Minibinder design against an HTH hxlR-type domain-containing protein

The target is an HTH hxlR-type domain-containing protein.

Target sequence: MPRIRHERFDCSPGCTVEGTLRYIDGKWKGVVLYHLLESTLRFNEIRRRIPNCTQRMLTNQLREMEADGLIARKVYAEVPPKVEYSLTQRGKSLEPVVTALKAWGDANVTIDPQRSQAAA

Starting binder sequence: GNEEKYEEKLAIAEKKNGMPFEELLAMYMAANKDSEEDKKKMISYFRKELPKLESEEDIVEFFEDVLYDVKVFLESQ

A model of the two together, with the target as the first chain:
């Protein structure tokens, strides 16, 4: 059998850092968490906050985050239906991590002016 | 009047979204066993809410919000 799980159980000190990164890996999970820290949002409200994220990409990221217990999807059975996304308690506990990532990124990551205009 | 405002604003939403309202309705009805009552409620909702919206941006976002919620609802079937 493949040794896929062996890496996660036999890591040296710092292996929980690797485990943590799995929850926020992917292109948009950290950014989604960042926006959900402030309010509950509908799918399209999240998408408008991340204009470079396609519908398919966002759907996949939200599905994975829901499966990891970081966000909750609530469907209001009304006409038309309304669907909202919010952080679970577990998702909220990642706030210090997301905040630190943003602080480091603000100081160290170069932002492409073209993409910055598109995001505005 | 109100009917004219509705028709004008619906046309704006359809044009900007590249989708006729009938297609959105068809998507919604696919998940609801063609309930005529629910179809009427959806139409009534649009007729009630669109005239209240003042900006083109709000009109387009209204249509988009419903569209994507319907898509998520349909996916959950």
């Amino acid at each position: 059998m493949p040794r896929i799980r062996h890496e996660r159980f036999d890591c040296s000190p710092g292996c929980t850092v690797e485990g943590t990164l799995r929850y926020i890996d992917g292109k948009w999970k950290g950014v989604v968490l960042y926006h959900l820290l402030e309010s509950t949002l509908r799918f399209n409200e999240i998408r408008r906050r991340i204009p470079n994220c396609t519908q398919r990409m966002l759907t996949n990221q939200l599905r994975e985050m829901e499966a990891d217990g970081l966000i909750a999807r609530k469907v209001y059975a009304e006409v038309p239906p309304k669907v909202e996304y919010s952080l679970t308690q577990r998702g909220k506990s990642l706030e210090p991590v997301v905040t630190a990532l943003k602080a480091w990124g603000d100081a160290n990551v170069t932002i492409d002016p073209q993409r910055s205009q598109a995001a505005a | 009047g109100n009917e004219e405002k509705y028709e004008e604003k619906l046309a704006i939403a359809e044009k900007k979204n590249g989708m006729p309202f009938e297609e959105l309705l068809a998507m919604y009805m696919a998940a609801n066993k063609d309930s005529e009552e629910d179809k009427k409620k959806m139409i009534s909702y649009f007729r009630k809410e669109l005239p209240k919206l003042e900006s083109e941006e709000d009109i387009v976002e209204f249509f988009e919000d419903v569209l994507y919620d319907v898509k998520v609802f349909l996916e959950s079937q």

Nothing here was measured experimentally; all structures and effects on binding are computational predictions.

Step 1 mutates aspartate 69 to asparagine, in the binder's fourth helix, and the result ranks better than the start. Asp69 forms a salt bridge with target Arg42, touches Lys82 and Val83, and hydrogen bonds to the Val83 backbone. Asn69 keeps the Val83 interactions but exchanges Arg42 and Lys82 for Pro81. Other contacts shift too: binder Tyr68 gains a hydrogen bond to target Tyr85, while binder Asp65 loses its salt bridge to Arg48. A neutral amide may be easier than a charge to bury beside proline and valine. This becomes the working design.

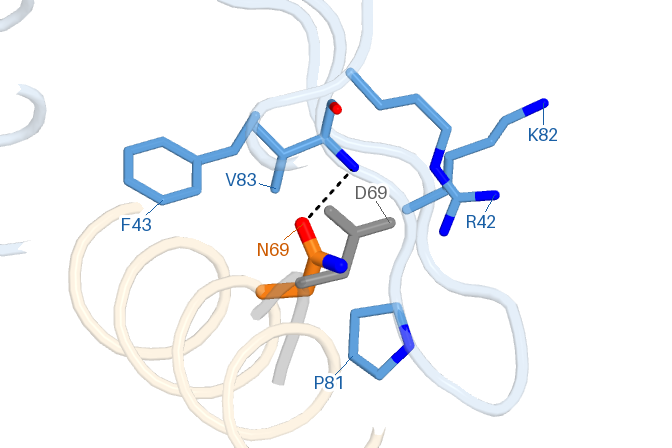
Aspartate 69 to asparagine near target Arg42, Pro81, Lys82 and Val83, with the old side chain gray, the new one orange and target residues blue. In every panel, a dashed line is a polar contact in that particular model; the text goes by what most predictions agree on, which may be fewer bonds.

Step 2 mutates methionine 42 to tryptophan, glutamate 64 to phenylalanine and tyrosine 68 to isoleucine. The variant ranks far worse and cannot be placed reliably on the target. In the working design, Met42 in the third helix rests against target Pro80, Glu64 touches Gln55, and Tyr68 meets Phe43, Thr59 and Tyr85. Isoleucine cannot make the hydrogen bond to Tyr85, and the new rings may crowd the interface, but these effects cannot be separated. The mutations are dropped.

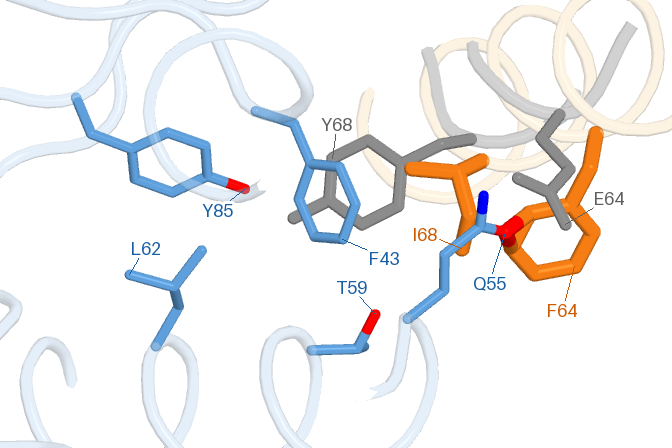
Tyrosine 68 to isoleucine and glutamate 64 to phenylalanine, with target Phe43, Gln55, Thr59 and Tyr85.

Step 3 mutates tyrosine 28 to phenylalanine, tyrosine 68 to histidine and valine 72 to alanine, which together are predicted to stabilize the complex. Phe28, in the second helix, keeps the contacts with target Val79 and Pro81. His68 stays against Phe43 and Thr59 and now hydrogen bonds to Thr59 as well as Tyr85. Ala72 still touches target Arg73 and Val83. Elsewhere, binder Asn69 hydrogen bonds to the Pro81 backbone and binder Ser76 reaches target Val75. Smaller side chains may let the fourth helix sit closer, though no single mutation can be credited. All three are carried forward.

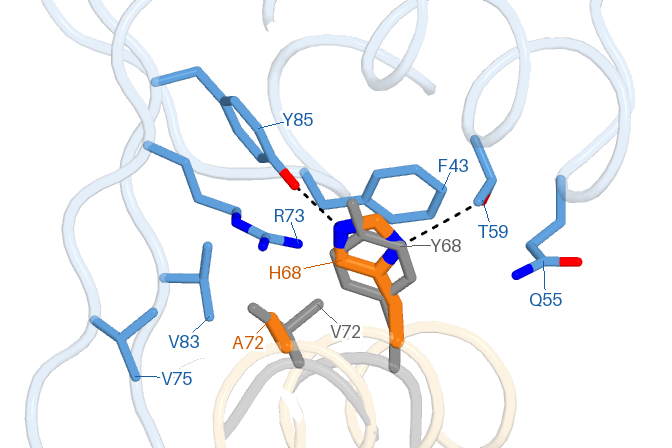
Tyrosine 68 to histidine and valine 72 to alanine, with target Phe43, Thr59, Arg73, Val83 and Tyr85.

Step 4 mutates aspartate 38 to glutamate, glutamate 61 to proline and aspartate 65 to leucine. The ranking is far worse, and the binder's position becomes uncertain. Before the change, Asp38 in the third helix touches target Val79, Glu61 pairs with Arg48, and Asp65 hydrogen bonds to the Asn44 backbone. Proline removes a charge and may distort the fourth helix, while a leucine side chain cannot hydrogen bond. Either could contribute, and the working design stays as it is.

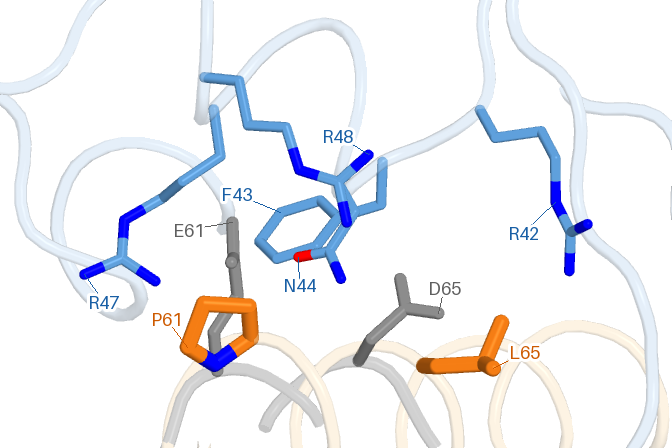
Aspartate 65 to leucine and glutamate 61 to proline, overlaid on the working design's pose near target Asn44, Arg47 and Arg48.

Step 5 mutates tyrosine 45 to phenylalanine and histidine 68 to isoleucine, a pair predicted to destabilize the complex severely. Phe45, in the third helix, lies against target Pro80 just as tyrosine does. Ile68 keeps Phe43 and picks up Gln55, but loses the hydrogen bonds to Thr59 and Tyr85. Position 68 is the likelier cause, since a nonpolar side chain cannot partner those hydroxyl groups, although it is not tested alone. Neither mutation is kept.

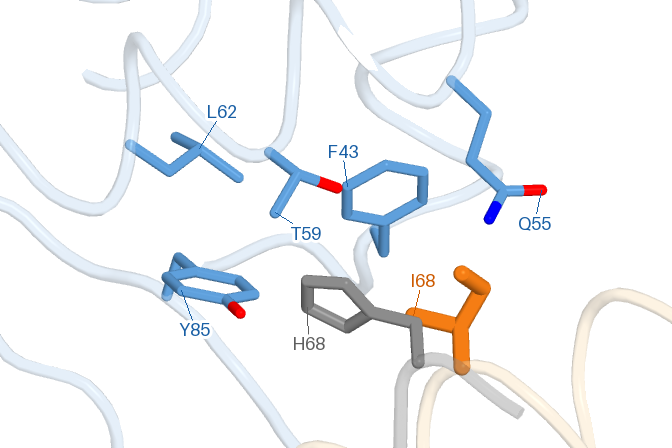
Histidine 68 to isoleucine, with target Phe43, Gln55, Thr59 and Tyr85.

Step 6 mutates aspartate 34 to glycine and lysine 71 to glutamate, and this version ranks better. Position 34 lies in a binder loop and has no lasting target contact before or after. Lys71, in the fourth helix, also has none in the working design, whereas Glu71 forms a salt bridge with target Arg56. Reversing the charge near an arginine is a plausible source of the gain, though glycine could also help the loop turn. Both mutations join the working design.

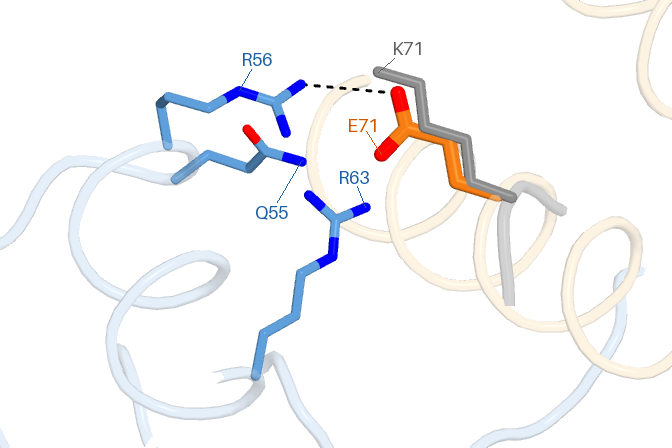
Lysine 71 to glutamate, with target Gln55, Arg56 and Arg63.

Step 7 mutates tyrosine 6 to phenylalanine and leaves the ranking about the same. Neither residue at this position in the binder's first helix makes a steady contact with the target, so removing the hydroxyl presumably matters little. Tyr6 stays.

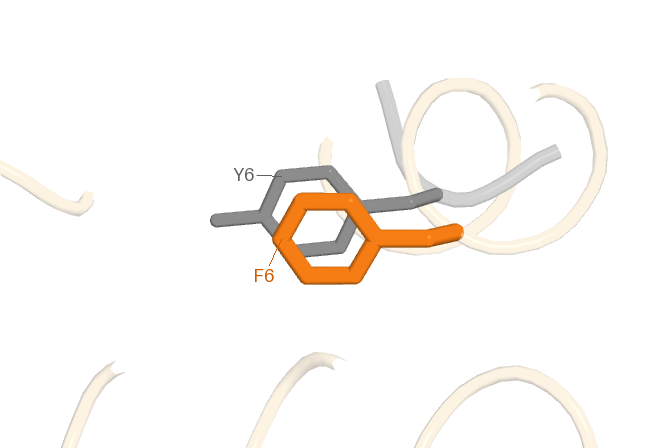
Tyrosine 6 to phenylalanine, with no target residue close enough to be drawn.

Step 8 mutates aspartate 38 to isoleucine and glutamate 61 to glutamine. This design ranks far worse, with no dependable model of the complex. Asp38 ordinarily touches target Val79, and Glu61 makes a salt bridge with Arg48. Isoleucine brings a branched, nonpolar group to the first site and glutamine removes the charge from the second, but this step cannot show which matters. Both are discarded.

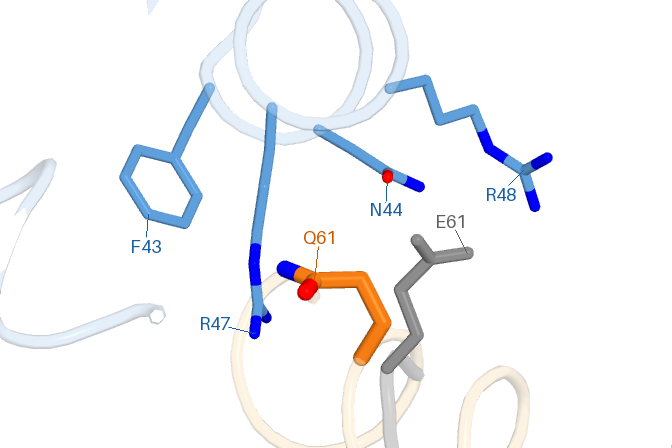
Glutamate 61 to glutamine, overlaid on the working design's pose near target Asn44, Arg47 and Arg48.

Step 9 mutates aspartate 38 to alanine and aspartate 65 to asparagine, with little change in ranking. Ala38 only grazes target Val79, while Asn65 preserves the contact with Asn44 and the hydrogen bond to its backbone. A close contact from position 38 therefore seems dispensable. The working design keeps both aspartates.

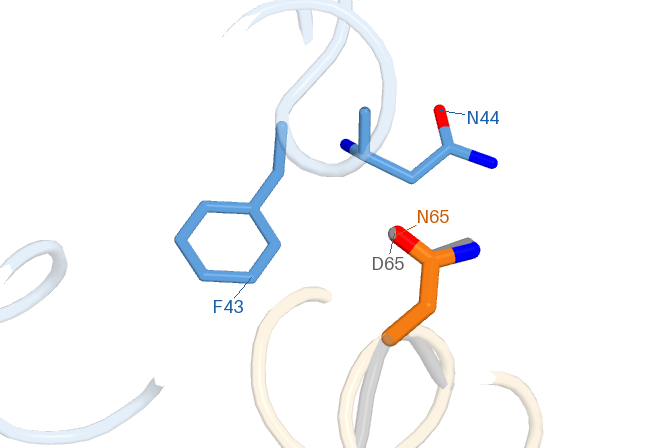
Aspartate 65 to asparagine, with target Phe43 and Asn44.

Step 10 mutates glutamate 64 to isoleucine and aspartate 65 to leucine. The outcome is a far worse ranking and an unreliable binding position. In the working design, Glu64 pairs with target Arg47 and touches Gln55, and Asp65 hydrogen bonds to the Asn44 backbone. Hydrocarbon side chains can make neither the salt bridge nor the hydrogen bond, so they probably suit this polar patch poorly. They are not retained.

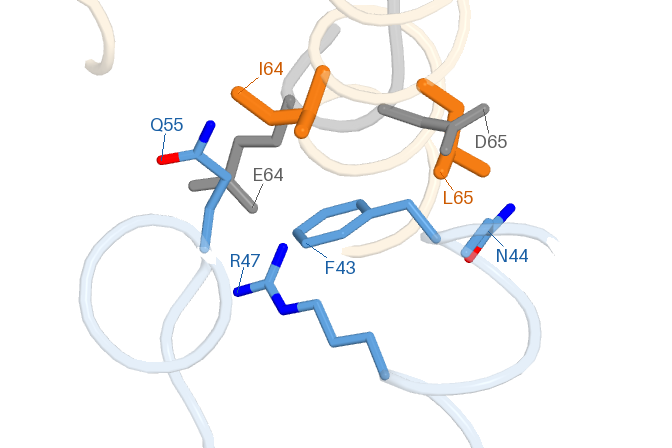
Glutamate 64 to isoleucine and aspartate 65 to leucine, overlaid on the working design's pose near target Asn44, Arg47 and Gln55.

Step 11 mutates methionine 29 to glutamate, asparagine 69 to aspartate and alanine 72 to valine, and is predicted to destabilize the complex greatly. Position 29, in the second helix, has no steady target contact either way. Asp69 recovers the salt bridge to target Arg42 but loses the hydrogen bond to the Pro81 backbone, whose carbonyl needs a donor such as asparagine. Val72 touches the same residues as alanine, while binder His68 comes away from Thr59. The result agrees with steps 1 and 3, though Glu29 might also disturb the binder's own fold. All three are set aside.

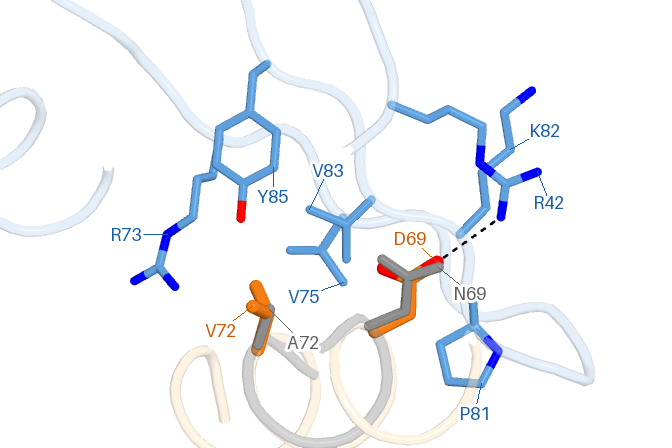
Asparagine 69 to aspartate and alanine 72 to valine, with target Arg42, Arg73, Pro81 and Val83.

Step 12 mutates phenylalanine 73 to histidine, which ranks worse. Both rings, projecting from the fourth helix, touch target Val75, Ala77 and Pro81. These partners are nonpolar, so the smaller, more polar histidine probably covers them less well. Binder Asp65 also loses its hydrogen bond to the Asn44 backbone, and Glu71 its salt bridge to Arg56. Phe73 remains.

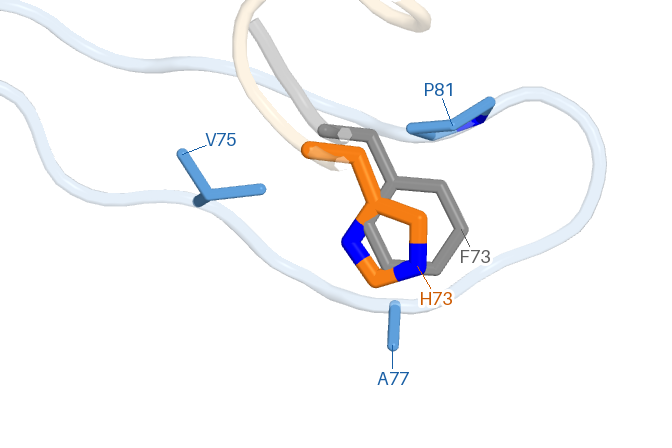
Phenylalanine 73 to histidine, with target Val75, Ala77 and Pro81.

Step 13 mutates valine 66 to methionine, glutamate 75 to isoleucine and serine 76 to arginine, all in the fourth helix. The combination ranks far worse. Met66 reaches target Pro80 and Pro81, where valine only brushes Pro80, and Arg76 touches target Val75 as serine does. Ile75, however, gives up the salt bridges to target Arg63 and Arg73, and binder Glu71 loses Arg56. Removing an acid and adding a base beside these arginines probably outweighs the added nonpolar contact. None of the mutations is kept.

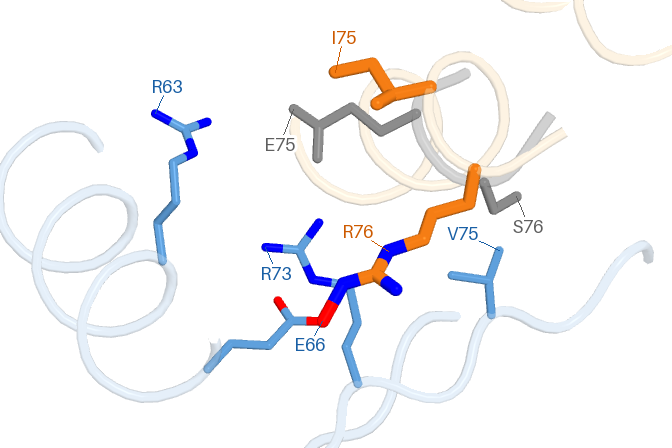
Serine 76 to arginine and glutamate 75 to isoleucine, with target Arg63, Arg73 and Val75.

Step 14 mutates methionine 19 to valine and phenylalanine 73 to histidine, and the predicted effect is to destabilize the complex. Position 19 is in a binder loop with no steady target contact. His73 again meets target Val75, Ala77 and Pro81, this time without losses elsewhere. Together with step 12, this points to the ring's own fit as the cost. The working design is unchanged.

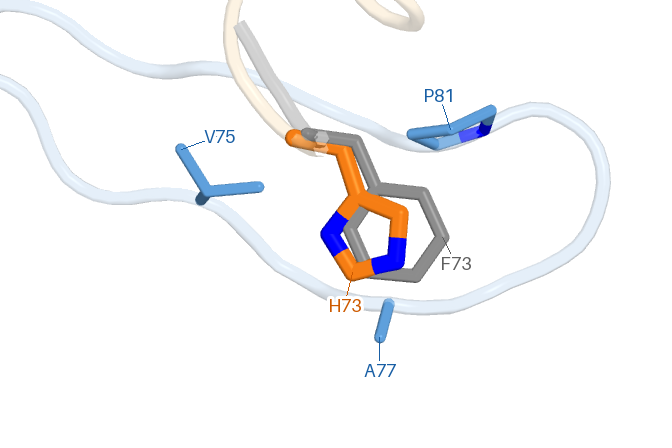
Phenylalanine 73 to histidine beside target Val75, Ala77 and Pro81.

Step 15 mutates glutamate 64 to arginine, aspartate 65 to phenylalanine and glutamate 71 to glycine. It ranks far worse and yields no trustworthy placement on the target. The original acids engage target Arg47, the Asn44 backbone and Arg56, respectively. Arginine could repel Arg47, phenylalanine has no hydrogen-bonding group, and glycine both removes a charge and tends to loosen a helix. Their separate shares are unknown, and all are dropped.

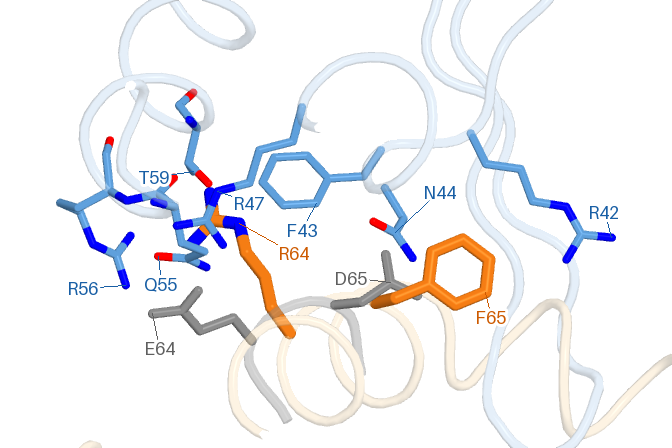
Glutamate 64 to arginine and aspartate 65 to phenylalanine, overlaid on the working design's pose near target Asn44, Arg47 and Gln55.

Step 16 mutates aspartate 65 to asparagine, and the ranking holds about level. The amide touches target Asn44 and hydrogen bonds to its backbone as the acid does. As in step 9, a short polar side chain appears sufficient here, charged or not. Asp65 stays.

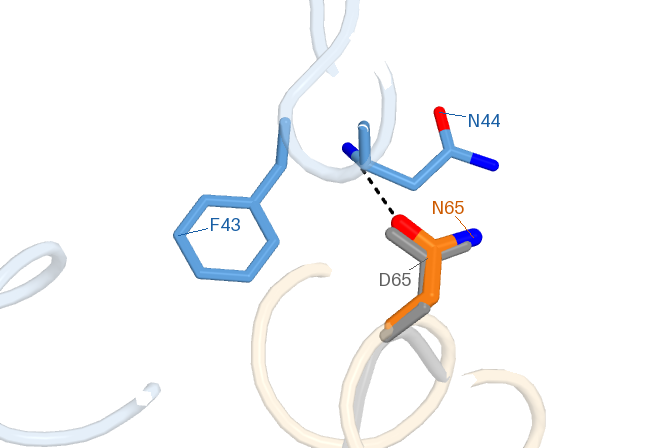
Aspartate 65 to asparagine beside target Phe43 and Asn44.

Step 17 mutates phenylalanine 28 to leucine and alanine 72 to leucine, changes predicted to destabilize the complex markedly. Leu28 keeps target Pro81 but no longer reaches Val79. Leu72 still touches target Arg73 and Val83, yet binder His68 loses its hydrogen bond to Tyr85 and Asp65 its bond to the Asn44 backbone. Bulk at 72 may push the helix off the target's strands, although the lost ring at 28 could matter too. Both are discarded.

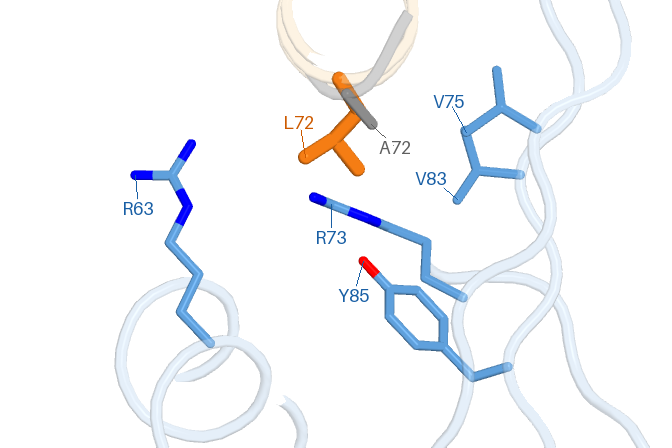
Alanine 72 to leucine, with target Arg73, Val75, Val83 and Tyr85.

Step 18 mutates glutamate 61 to glutamine and phenylalanine 73 to tyrosine, and the design ranks about the same. Gln61 trades the salt bridge with target Arg48 for contact with Arg47, and Tyr73 keeps Val75, Ala77 and Pro81. Binder Asp65 loses its backbone hydrogen bond and Glu71 its salt bridge without an evident penalty, so those losses probably do not explain step 12 alone. The tolerance of Gln61 also casts suspicion on Ile38 in step 8. Neither mutation is adopted.

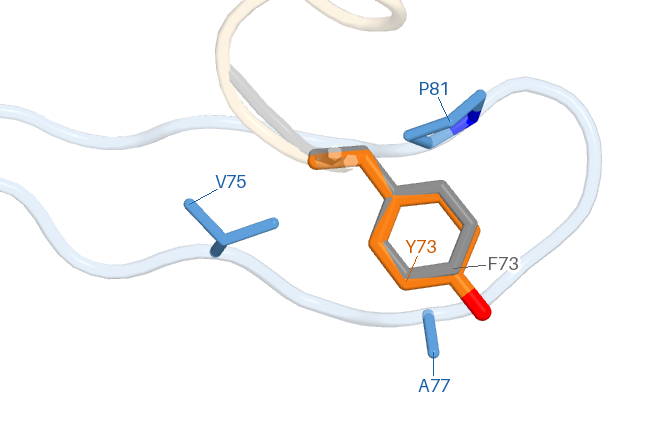
Phenylalanine 73 to tyrosine, with target Val75, Ala77 and Pro81.

The best design overall is the one from step 6. It carries Phe28, Gly34, His68, Asn69, Glu71 and Ala72, ranks far better than the start, and has a confidently predicted interface.

Final binder sequence: GNEEKYEEKLAIAEKKNGMPFEELLAMFMAANKGSEEDKKKMISYFRKELPKLESEEDIVEFFEDVLHNVEAFLESQ

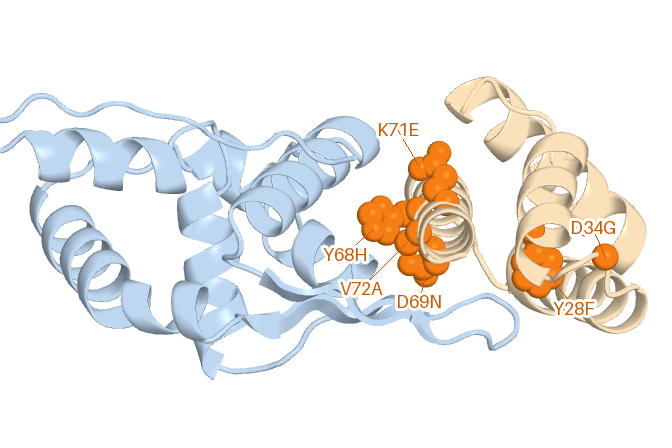
The whole final complex, with the target pale blue, the binder pale orange and side chains that differ from the start as orange spheres.

The predictions favor a binder whose fourth helix carries most of the interface. At its center, they favor histidine at 68 to hydrogen bond with target Thr59 and Tyr85, asparagine at 69 for the Pro81 backbone, and a small residue at 72 against target Arg73 and Val83. Binder position 73 prefers phenylalanine, or apparently tyrosine, over target Val75, Ala77 and Pro81. Binder Phe28, Met42 and Tyr45 cover the target loop from Val79 to Pro81.

Around this center, the predictions favor acids at binder positions 64, 71 and 75, facing target Arg47, Arg56, and Arg63 with Arg73, respectively. Position 65 takes aspartate or asparagine against Asn44, and the charge at 61 seems optional. They disfavor histidine at 73 and aspartate at 69. On the weaker evidence of combined mutations, it is also best to avoid isoleucine at 68, larger side chains at 38 or 72, proline at 61, and nonpolar or basic replacements for the acids at 64, 65 and 75.